Q: The target is a TF-B3 domain-containing protein from Orchidaceae: MAKASTKRRNRVSTFFKVMLPGFFNELALPPKFTRNLKGKAYTMATIRDPLGRIWNVEIGGRGETLYFGGEGWMNFVKSLDIGLGFFLLFIHKGKSNFHVKVFDLTACEKEYADEEWYGS

The starting antibody Fv is: VH: QVQLVQSGAEVKKPGSSVKVSCKASGGPLSDDYNSWVRQAPGQGLEWMGGIIPVFGFTNYAQKFQGRVTITADESTSTAYMELSSLRSEDTAVYYCARSNWRYDNIKFEVWGQGTTVTVSS VL: QSVLTQPPSVSEAPRQRVTISCSGSSSLSGGGGVNWYQQLPGKAPKLLIYYNNERHSGVSDRFSGSKSGTSASLAISGLQSEDEADYYCAAWDNRSKAFVFGGGTQLTVL

Structure prediction before any mutation:
Amino acid sequence: MAKASTKRRNRVSTFFKVMLPGFFNELALPPKFTRNLKGKAYTMATIRDPLGRIWNVEIGGRGETLYFGGEGWMNFVKSLDIGLGFFLLFIHKGKSNFHVKVFDLTACEKEYADEEWYGS
Amino acid sequence: QVQLVQSGAEVKKPGSSVKVSCKASGGPLSDDYNSWVRQAPGQGLEWMGGIIPVFGFTNYAQKFQGRVTITADESTSTAYMELSSLRSEDTAVYYCARSNWRYDNIKFEVWGQGTTVTVSS
Amino acid sequence: QSVLTQPPSVSEAPRQRVTISCSGSSSLSGGGGVNWYQQLPGKAPKLLIYYNNERHSGVSDRFSGSKSGTSASLAISGLQSEDEADYYCAAWDNRSKAFVFGGGTQLTVL
């Protein structure tokens, strides 16, 4: 007898991207991940950075490819001092919400200092 | 101050290859992006490609994909560009350029003196 | 063909001001910005302006840049004979995945 319901399918929740030339303007999302956005027309995403700050970035499309972009994306890149060759790990938290980890040219997670964090 | 010093002029026959070197002097070959730009006689500047030396990641202009190979040897502070299957249209001055890239665009801050490559039968 | 369009030449008298235009709907529609390079006769290019209007270290404040929409301009005030050169705009083009230069503008100071 067929089941009355189907267990919700697991989906890609994490992806990484290497910061190759052009990354400052826009960052393409992996096609396998963008299936998670099927049936939704998101135009904006949130990215939580390693300091816990929230960045609003555009989701744009060209053909079938989705991109992070816009002024919010560029401000995020600038604020985190992200450069060529860095790796960014995105963790999807549902809808269009993401957390990010930043790895620099040492291949280690980049340290970010916050004066409110010192002394604990 | 960093200077980029390139190898000398070359005369080549069609169908052969050329490998141009670019040595950083006065400092190490950068952790930054290293690019190659060429200029045919009386023509403008044309970007060919570049490399992120620390990871060896390259990207090439589509026009040169399959004919160009860019490498870097950090132990000698030297970048290389090899162009194969040469044609007369490849006659040009070839420049190496160093880009300091952060969160802004690629900017070519330091340029080599140029290497003239002449392709003639 | 270049995806960035510049006039082939401009001329202006000494001590005057000139502008050099650069346009490209694909290359300049992104947020990455425009660079400007000066190439003196027989020399390698030299960076003047990056990210639209930022002056590179050591560049005279007679040089300034701007960008609006899909157009950019380099302005040179107080023209001197030493400014005679070819000038190139440049930007990253997301569509072609390539760094592109404009065709260049030859400046004559007359």

A: All structures and outcomes here come from computer prediction, not laboratory measurement.

Q: Numbering each chain sequentially, with H: for heavy, L: for light and no prefix for the target, take H:V54I. H:Val54 in CDR-H2 rests against Leu105. Is this variant predicted to be the better binder?

A: No, predicted comparable, so the starting design remains the current lead. Isoleucine only grazes Leu105, and its extra carbon seems to add nothing.

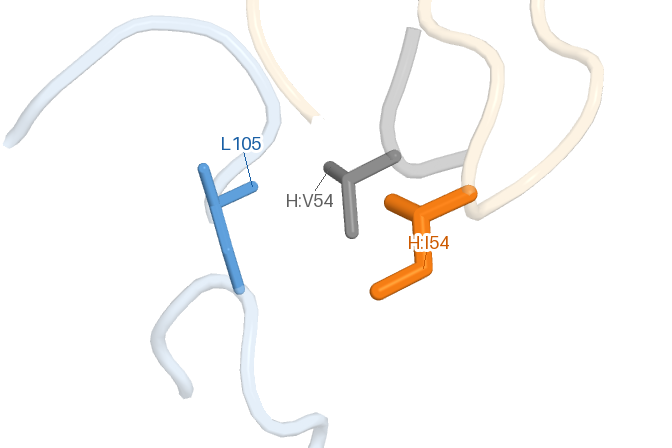
H:V54I beside Leu105, with the old side chain gray, the new one orange and target residues blue. Each close-up shows one of several predicted models, with close polar atoms joined by dashes; the discussion ignores those that don't recur across predictions.

Q: H:Trp101 in CDR-H3 lies against Gly83 and Leu84. What happens to predicted binding with H:W101E?

A: It probably stays level, and the mutation is dropped. Glutamate hardly reaches either residue, two CDR-H2 contacts disappear, and L:Lys97 nears the like-charged Arg62. The contacts don't explain why this is tolerated.

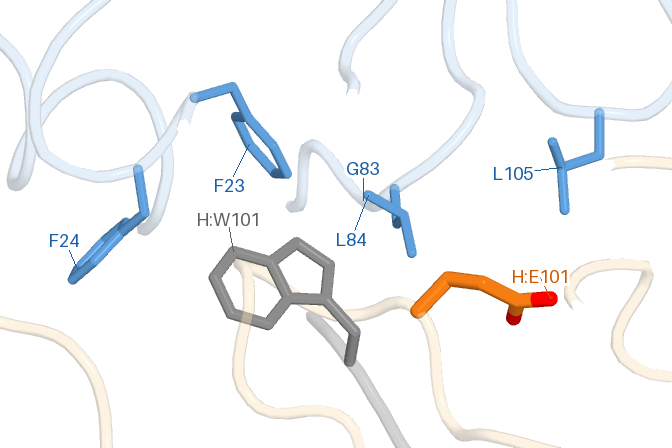
H:W101E with Gly83, Leu84 and Leu105.

Q: H:Trp101 covers Gly83 and Leu84, H:Tyr103 meets Phe24, Val77 and Lys78, and L:Lys97 has no stable contact. Is H:W101M + H:Y103T + L:K97V a gain, loss or wash?

A: A large predicted loss, with no reliable binding arrangement. Removing two aromatics from CDR-H3 may strip too much packing, but no single mutation can be blamed.

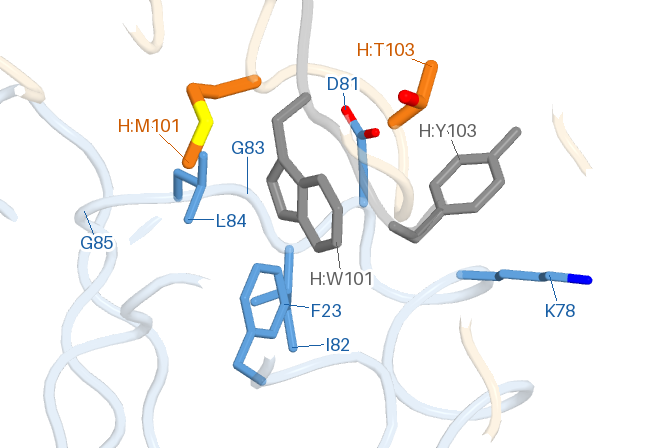
H:W101M and H:Y103T overlaid on the earlier pose, near Phe23, Lys78 and Leu84.

Q: H:Tyr33 in CDR-H1 contacts Pro21 and Leu84. In CDR-L1, L:Gly30 brushes Asn25, and the L:Gly32 backbone hydrogen-bonds to it. Would binding be better or worse after H:Y33P + L:G30E + L:G32R?

A: Much worse, the prediction says, and the complex becomes uncertain. Proline removes the aromatic ring, while replacing two glycines may restrict CDR-L1. Either could contribute.

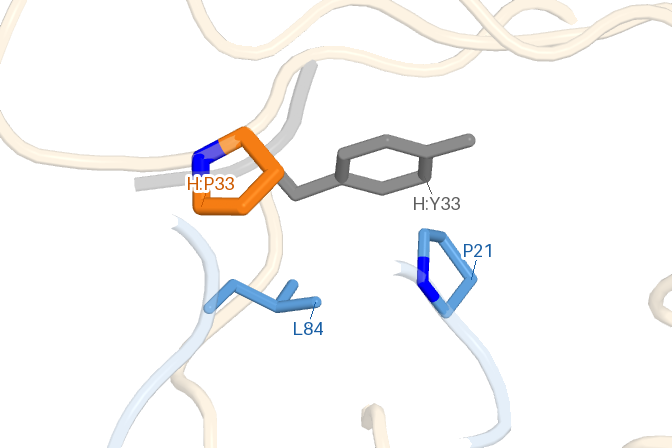
H:Y33P overlaid on the earlier pose, with Pro21 and Leu84.

Q: H:Phe57 in CDR-H2 sits against Val18 and Phe87. Is H:F57K predicted to bind better?

A: No, predicted far worse, with no dependable pose. These two strand residues form a hydrophobic patch, which likely suits a phenyl ring much better than a charged amine.

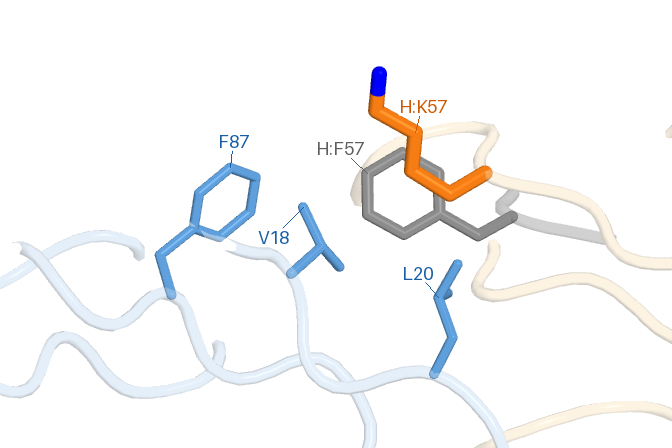
H:F57K with Val18, Leu20 and Phe87.

Q: H:Asp31 skims Leu105, L:Glu54 has no lasting contact, and L:Trp92 in CDR-L3 lies over Pro21 and Gly22. What does H:D31R + L:E54D + L:W92Y do to predicted binding?

A: It probably improves, and all three enter the current lead. L:Tyr92 keeps the packing and adds a hydrogen bond to the Pro21 backbone. H:Arg31 still only skims Leu105, and L:Asp54 makes no stable contact. The new bond is a plausible cause, though its effect is not isolated.

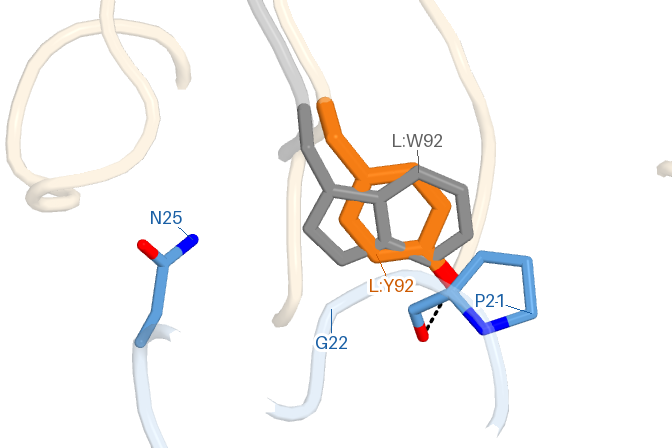
L:W92Y with Pro21, Gly22 and Asn25.

Q: H:Tyr33 spans Pro21 and Leu84. Gain, loss or wash for H:Y33I?

A: A predicted loss. Isoleucine keeps Leu84 but misses Pro21. H:Asn59 and H:Ile106 also lose Pro21, and H:Ile52 loses Leu84. Tyrosine's longer, flat side chain apparently bridges the two target loops and helps seat its neighbors.

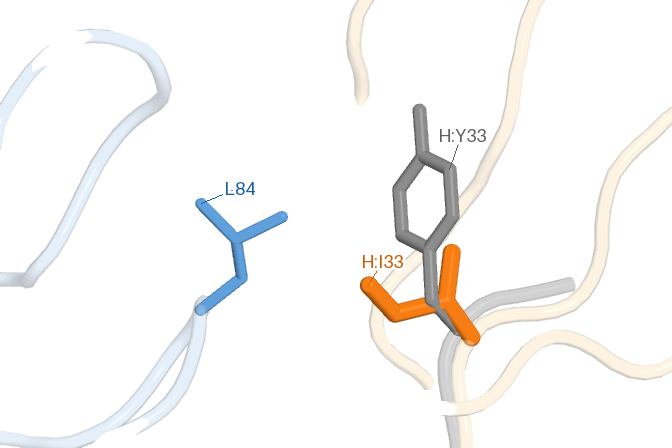
H:Y33I near Leu84, with the old binder overlaid on the new pose.

Q: Besides H:Tyr33 on Pro21 and Leu84, the current lead has H:Tyr103 on Val77 and Lys78, and the L:Gly31 backbone bonded to Asn25. Better or worse after H:Y33R + H:Y103I + L:G31P?

A: Far worse in the prediction, which finds no convincing pose. Losing H:Tyr33 again is a reasonable suspect, but the second lost ring or a proline-stiffened CDR-L1 could also matter.

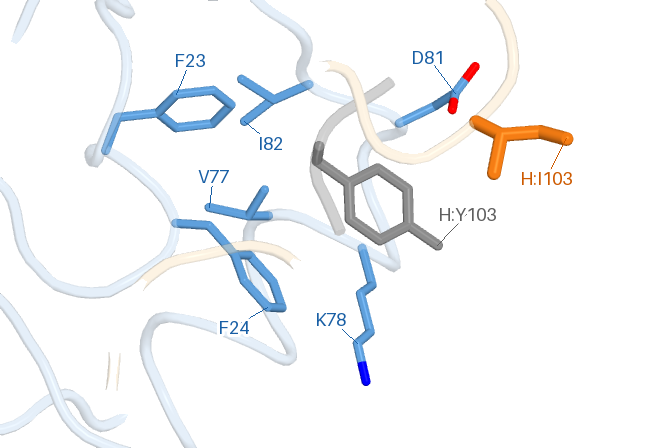
H:Y103I overlaid on the earlier pose, with Phe24, Val77 and Lys78.

Q: H:Val54 still touches Leu105. Is H:V54F the better predicted binder?

A: No, predicted far worse. The ring makes little contact with Leu105. H:Phe57 trades Val18 for Pro21, H:Ile52 loses Gly85, and H:Phe55 loses Ala107. Since isoleucine is tolerated, the position seems to accept modest branched side chains, while a ring disturbs CDR-H2.

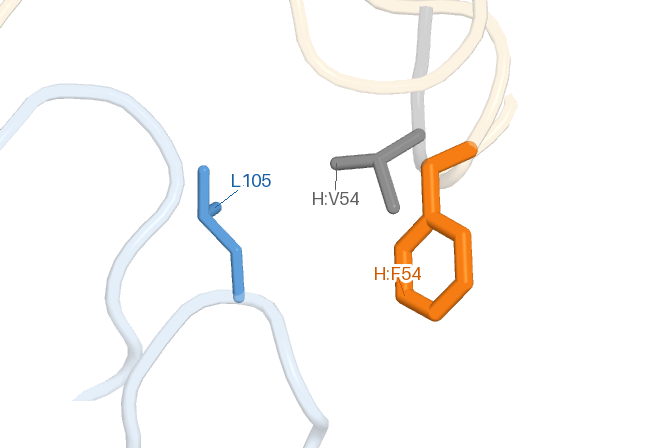
H:V54F beside Leu105.

Q: H:Trp101 now contacts Gly83 and Phe86, with a backbone-to-backbone hydrogen bond to Leu84. What happens to predicted binding with H:W101F?

A: It probably deteriorates. Phenylalanine touches Gly83, Leu84 and Leu105, but the Phe86 contact and the hydrogen bond go, as does packing by H:Ile52, H:Phe55 and H:Ile106. A shifted fit may be responsible. Ring size alone is no explanation, since glutamate is tolerated in the starting design.

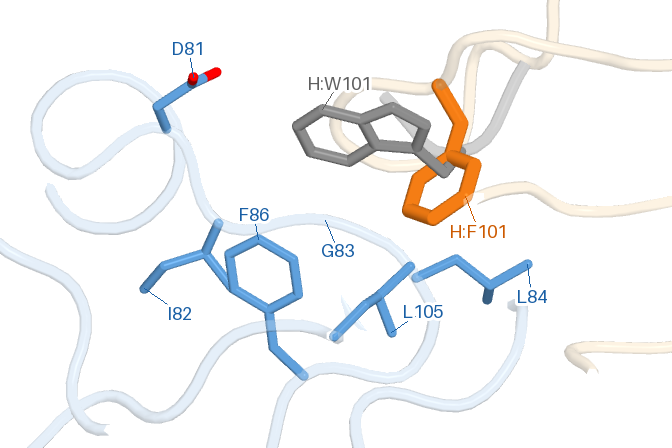
H:W101F with Gly83, Leu84, Phe86 and Leu105.

Q: H:Asp104 in CDR-H3 only grazes Phe24. Gain, loss or wash for H:D104R?

A: A predicted gain, giving a new current lead. Arginine lies against Phe23, Phe24, Val77 and Lys78, and H:Asn105 picks up Phe24. Its long side chain likely covers helical surface that aspartate cannot reach. That seems to outweigh the lost contacts of H:Val54 with Leu105, H:Tyr103 with Lys78 and L:Gly31 with Asn25.

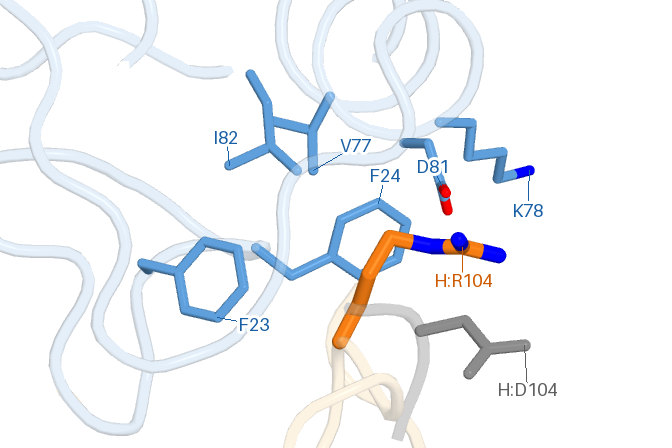
H:D104R with Phe23, Phe24, Val77 and Lys78.

Q: L:Gly31 now lightly touches Phe24, Asn25 and Met74. Would binding be better or worse after L:G31R?

A: Neither, it is predicted to be similar, so glycine stays. Arginine reaches Gly70 and Met74, perhaps too peripherally to help.

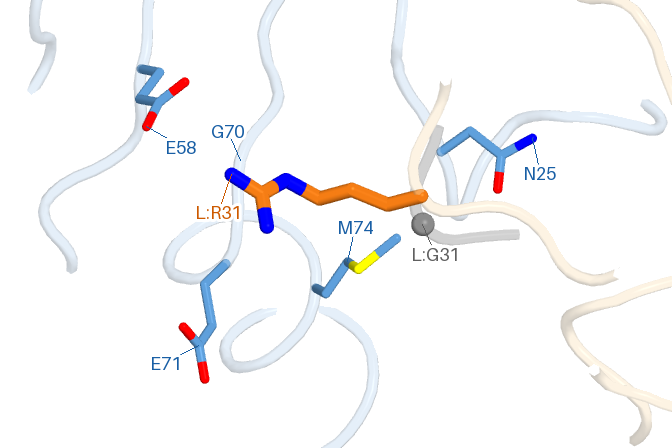
L:G31R with Asn25, Gly70 and Met74.

Q: H:Ser99 in CDR-H3 has no consistent target contact. Is H:S99E predicted to bind better?

A: No, predicted far worse, with no trustworthy pose. Target contacts don't explain this. A larger, charged residue at the base of CDR-H3 might distort the loop.

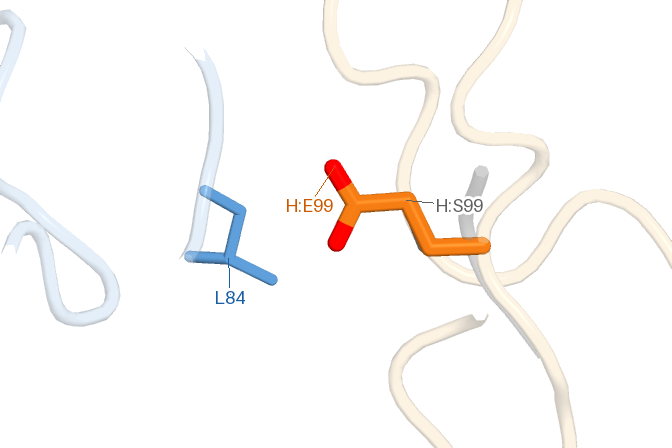
H:S99E overlaid on the earlier pose, near Leu84.

Q: H:Arg104 covers Phe23, Phe24, Val77 and Lys78, H:Ile106 meets Pro21 and Leu84, and L:Tyr51 in CDR-L2 meets Phe24. What happens with H:R104I + H:I106R + L:Y51V?

A: Predicted binding deteriorates sharply, and the pose becomes unreliable. Two side chains around Phe24 shorten while a charge arrives beside nonpolar Pro21 and Leu84. All could hurt, but their shares are unknown.

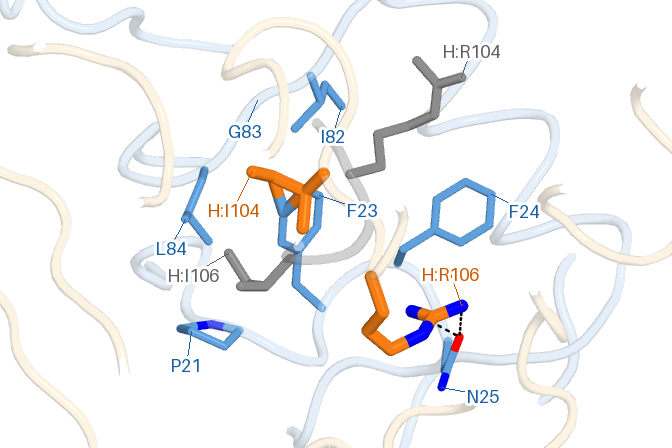
H:R104I and H:I106R with Pro21, Phe23, Phe24 and Leu84.

Q: L:Gly31 still brushes Phe24, Asn25 and Met74. Gain, loss or wash for L:G31A?

A: A predicted wash, and it is not kept. Alanine contacts Met74, while H:Asn105 loses Phe24. As with arginine, reaching Met74 appears to offer little.

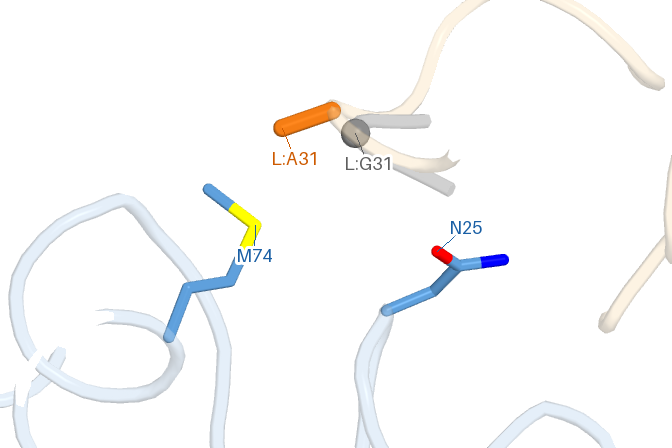
L:G31A with Asn25 and Met74.

Q: H:Arg31 now rests on Leu105, H:Asn59 grazes Pro21, and L:Arg95 in CDR-L3 lies against Arg62. Better or worse after H:R31V + H:N59V + L:R95E?

A: Neither, predicted binding is similar and the current lead stands. H:Val31 hardly touches Leu105, H:Val59 meets Leu20, and L:Glu95 contacts Arg62 without a salt bridge. H:Arg104 gains a salt bridge to Asp81, and L:Gly31 regains its bond to Asn25. Gains and losses may cancel.

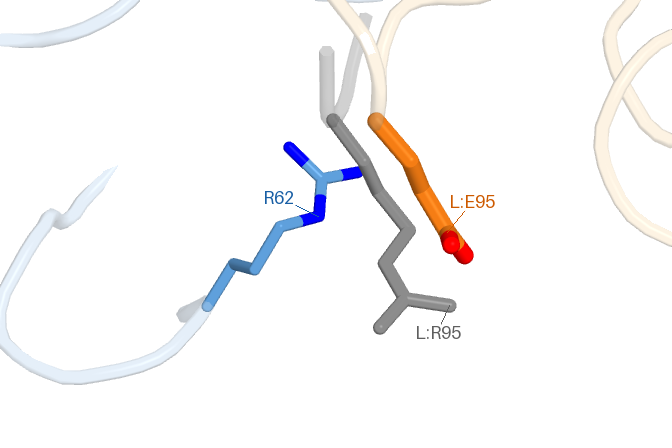
L:R95E beside Arg62.

Q: H:Ile52 in CDR-H2 presses against Leu84. Is H:I52T predicted to be the better binder?

A: Yes, predicted better, and it becomes the current lead. Threonine sits against Gly85, H:Pro53 gains Leu105, and H:Arg31 hydrogen-bonds to the Leu105 backbone. The smaller side chain may let the heavy-chain loops settle closer.

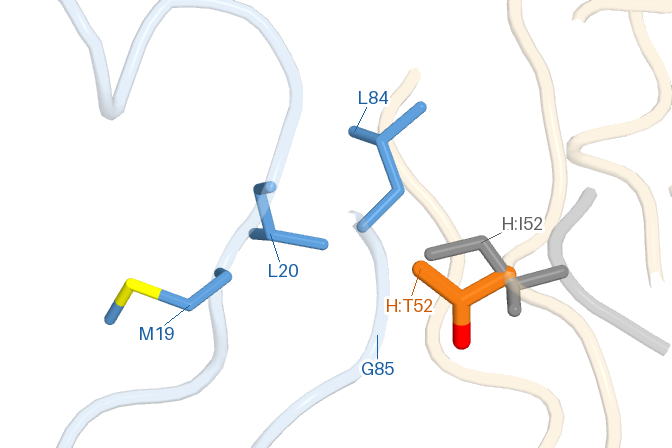
H:I52T with Leu20, Leu84 and Gly85.

Q: Which design is best overall?

A: That one, carrying H:D31R + H:I52T + H:D104R + L:E54D + L:W92Y. It is predicted to bind far better than the start, with a confidently modelled interface: VH: QVQLVQSGAEVKKPGSSVKVSCKASGGPLSRDYNSWVRQAPGQGLEWMGGITPVFGFTNYAQKFQGRVTITADESTSTAYMELSSLRSEDTAVYYCARSNWRYRNIKFEVWGQGTTVTVSS VL: QSVLTQPPSVSEAPRQRVTISCSGSSSLSGGGGVNWYQQLPGKAPKLLIYYNNDRHSGVSDRFSGSKSGTSASLAISGLQSEDEADYYCAAYDNRSKAFVFGGGTQLTVL

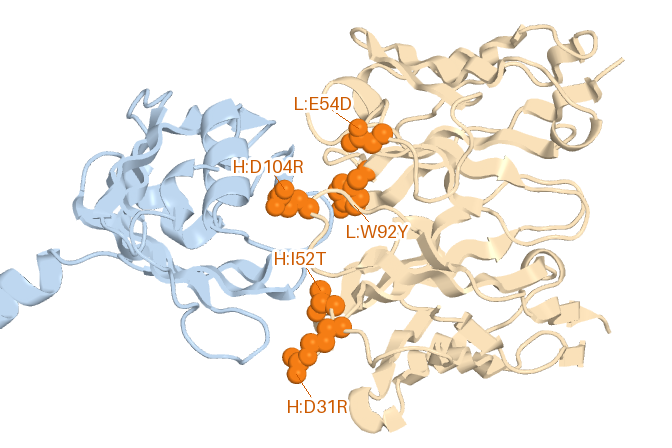
The final complex, with the target pale blue, the binder pale orange and side chains changed from the start as orange spheres.

Q: What does this target want from a binder?

A: The predictions favor aromatic cover for its nonpolar patches: H:Tyr33 across Pro21 and Leu84, H:Phe57 on Val18 and Phe87, and H:Phe55 on Leu105 and Ala107. They prefer tryptophan to phenylalanine at H:101, small threonine at H:52, and long arginine at H:104 against the helices bearing Phe24 and Val77.

Polar contacts complete the modelled interface. H:Arg102 pairs with Asp81, L:Gly32 and L:Asn94 bond to Asn25, and L:Tyr92, H:Trp101 and H:Arg31 bond to the target backbone at Pro21, Leu84 and Leu105, respectively. Their individual contributions are not isolated.

The predictions argue against lysine at H:57, glutamate at H:99, a bulky ring at H:54 and giving up tyrosine at H:33. They also disfavor the combinations that replace several contacting CDR-H3 residues at once, and show no benefit from alanine or arginine at L:31.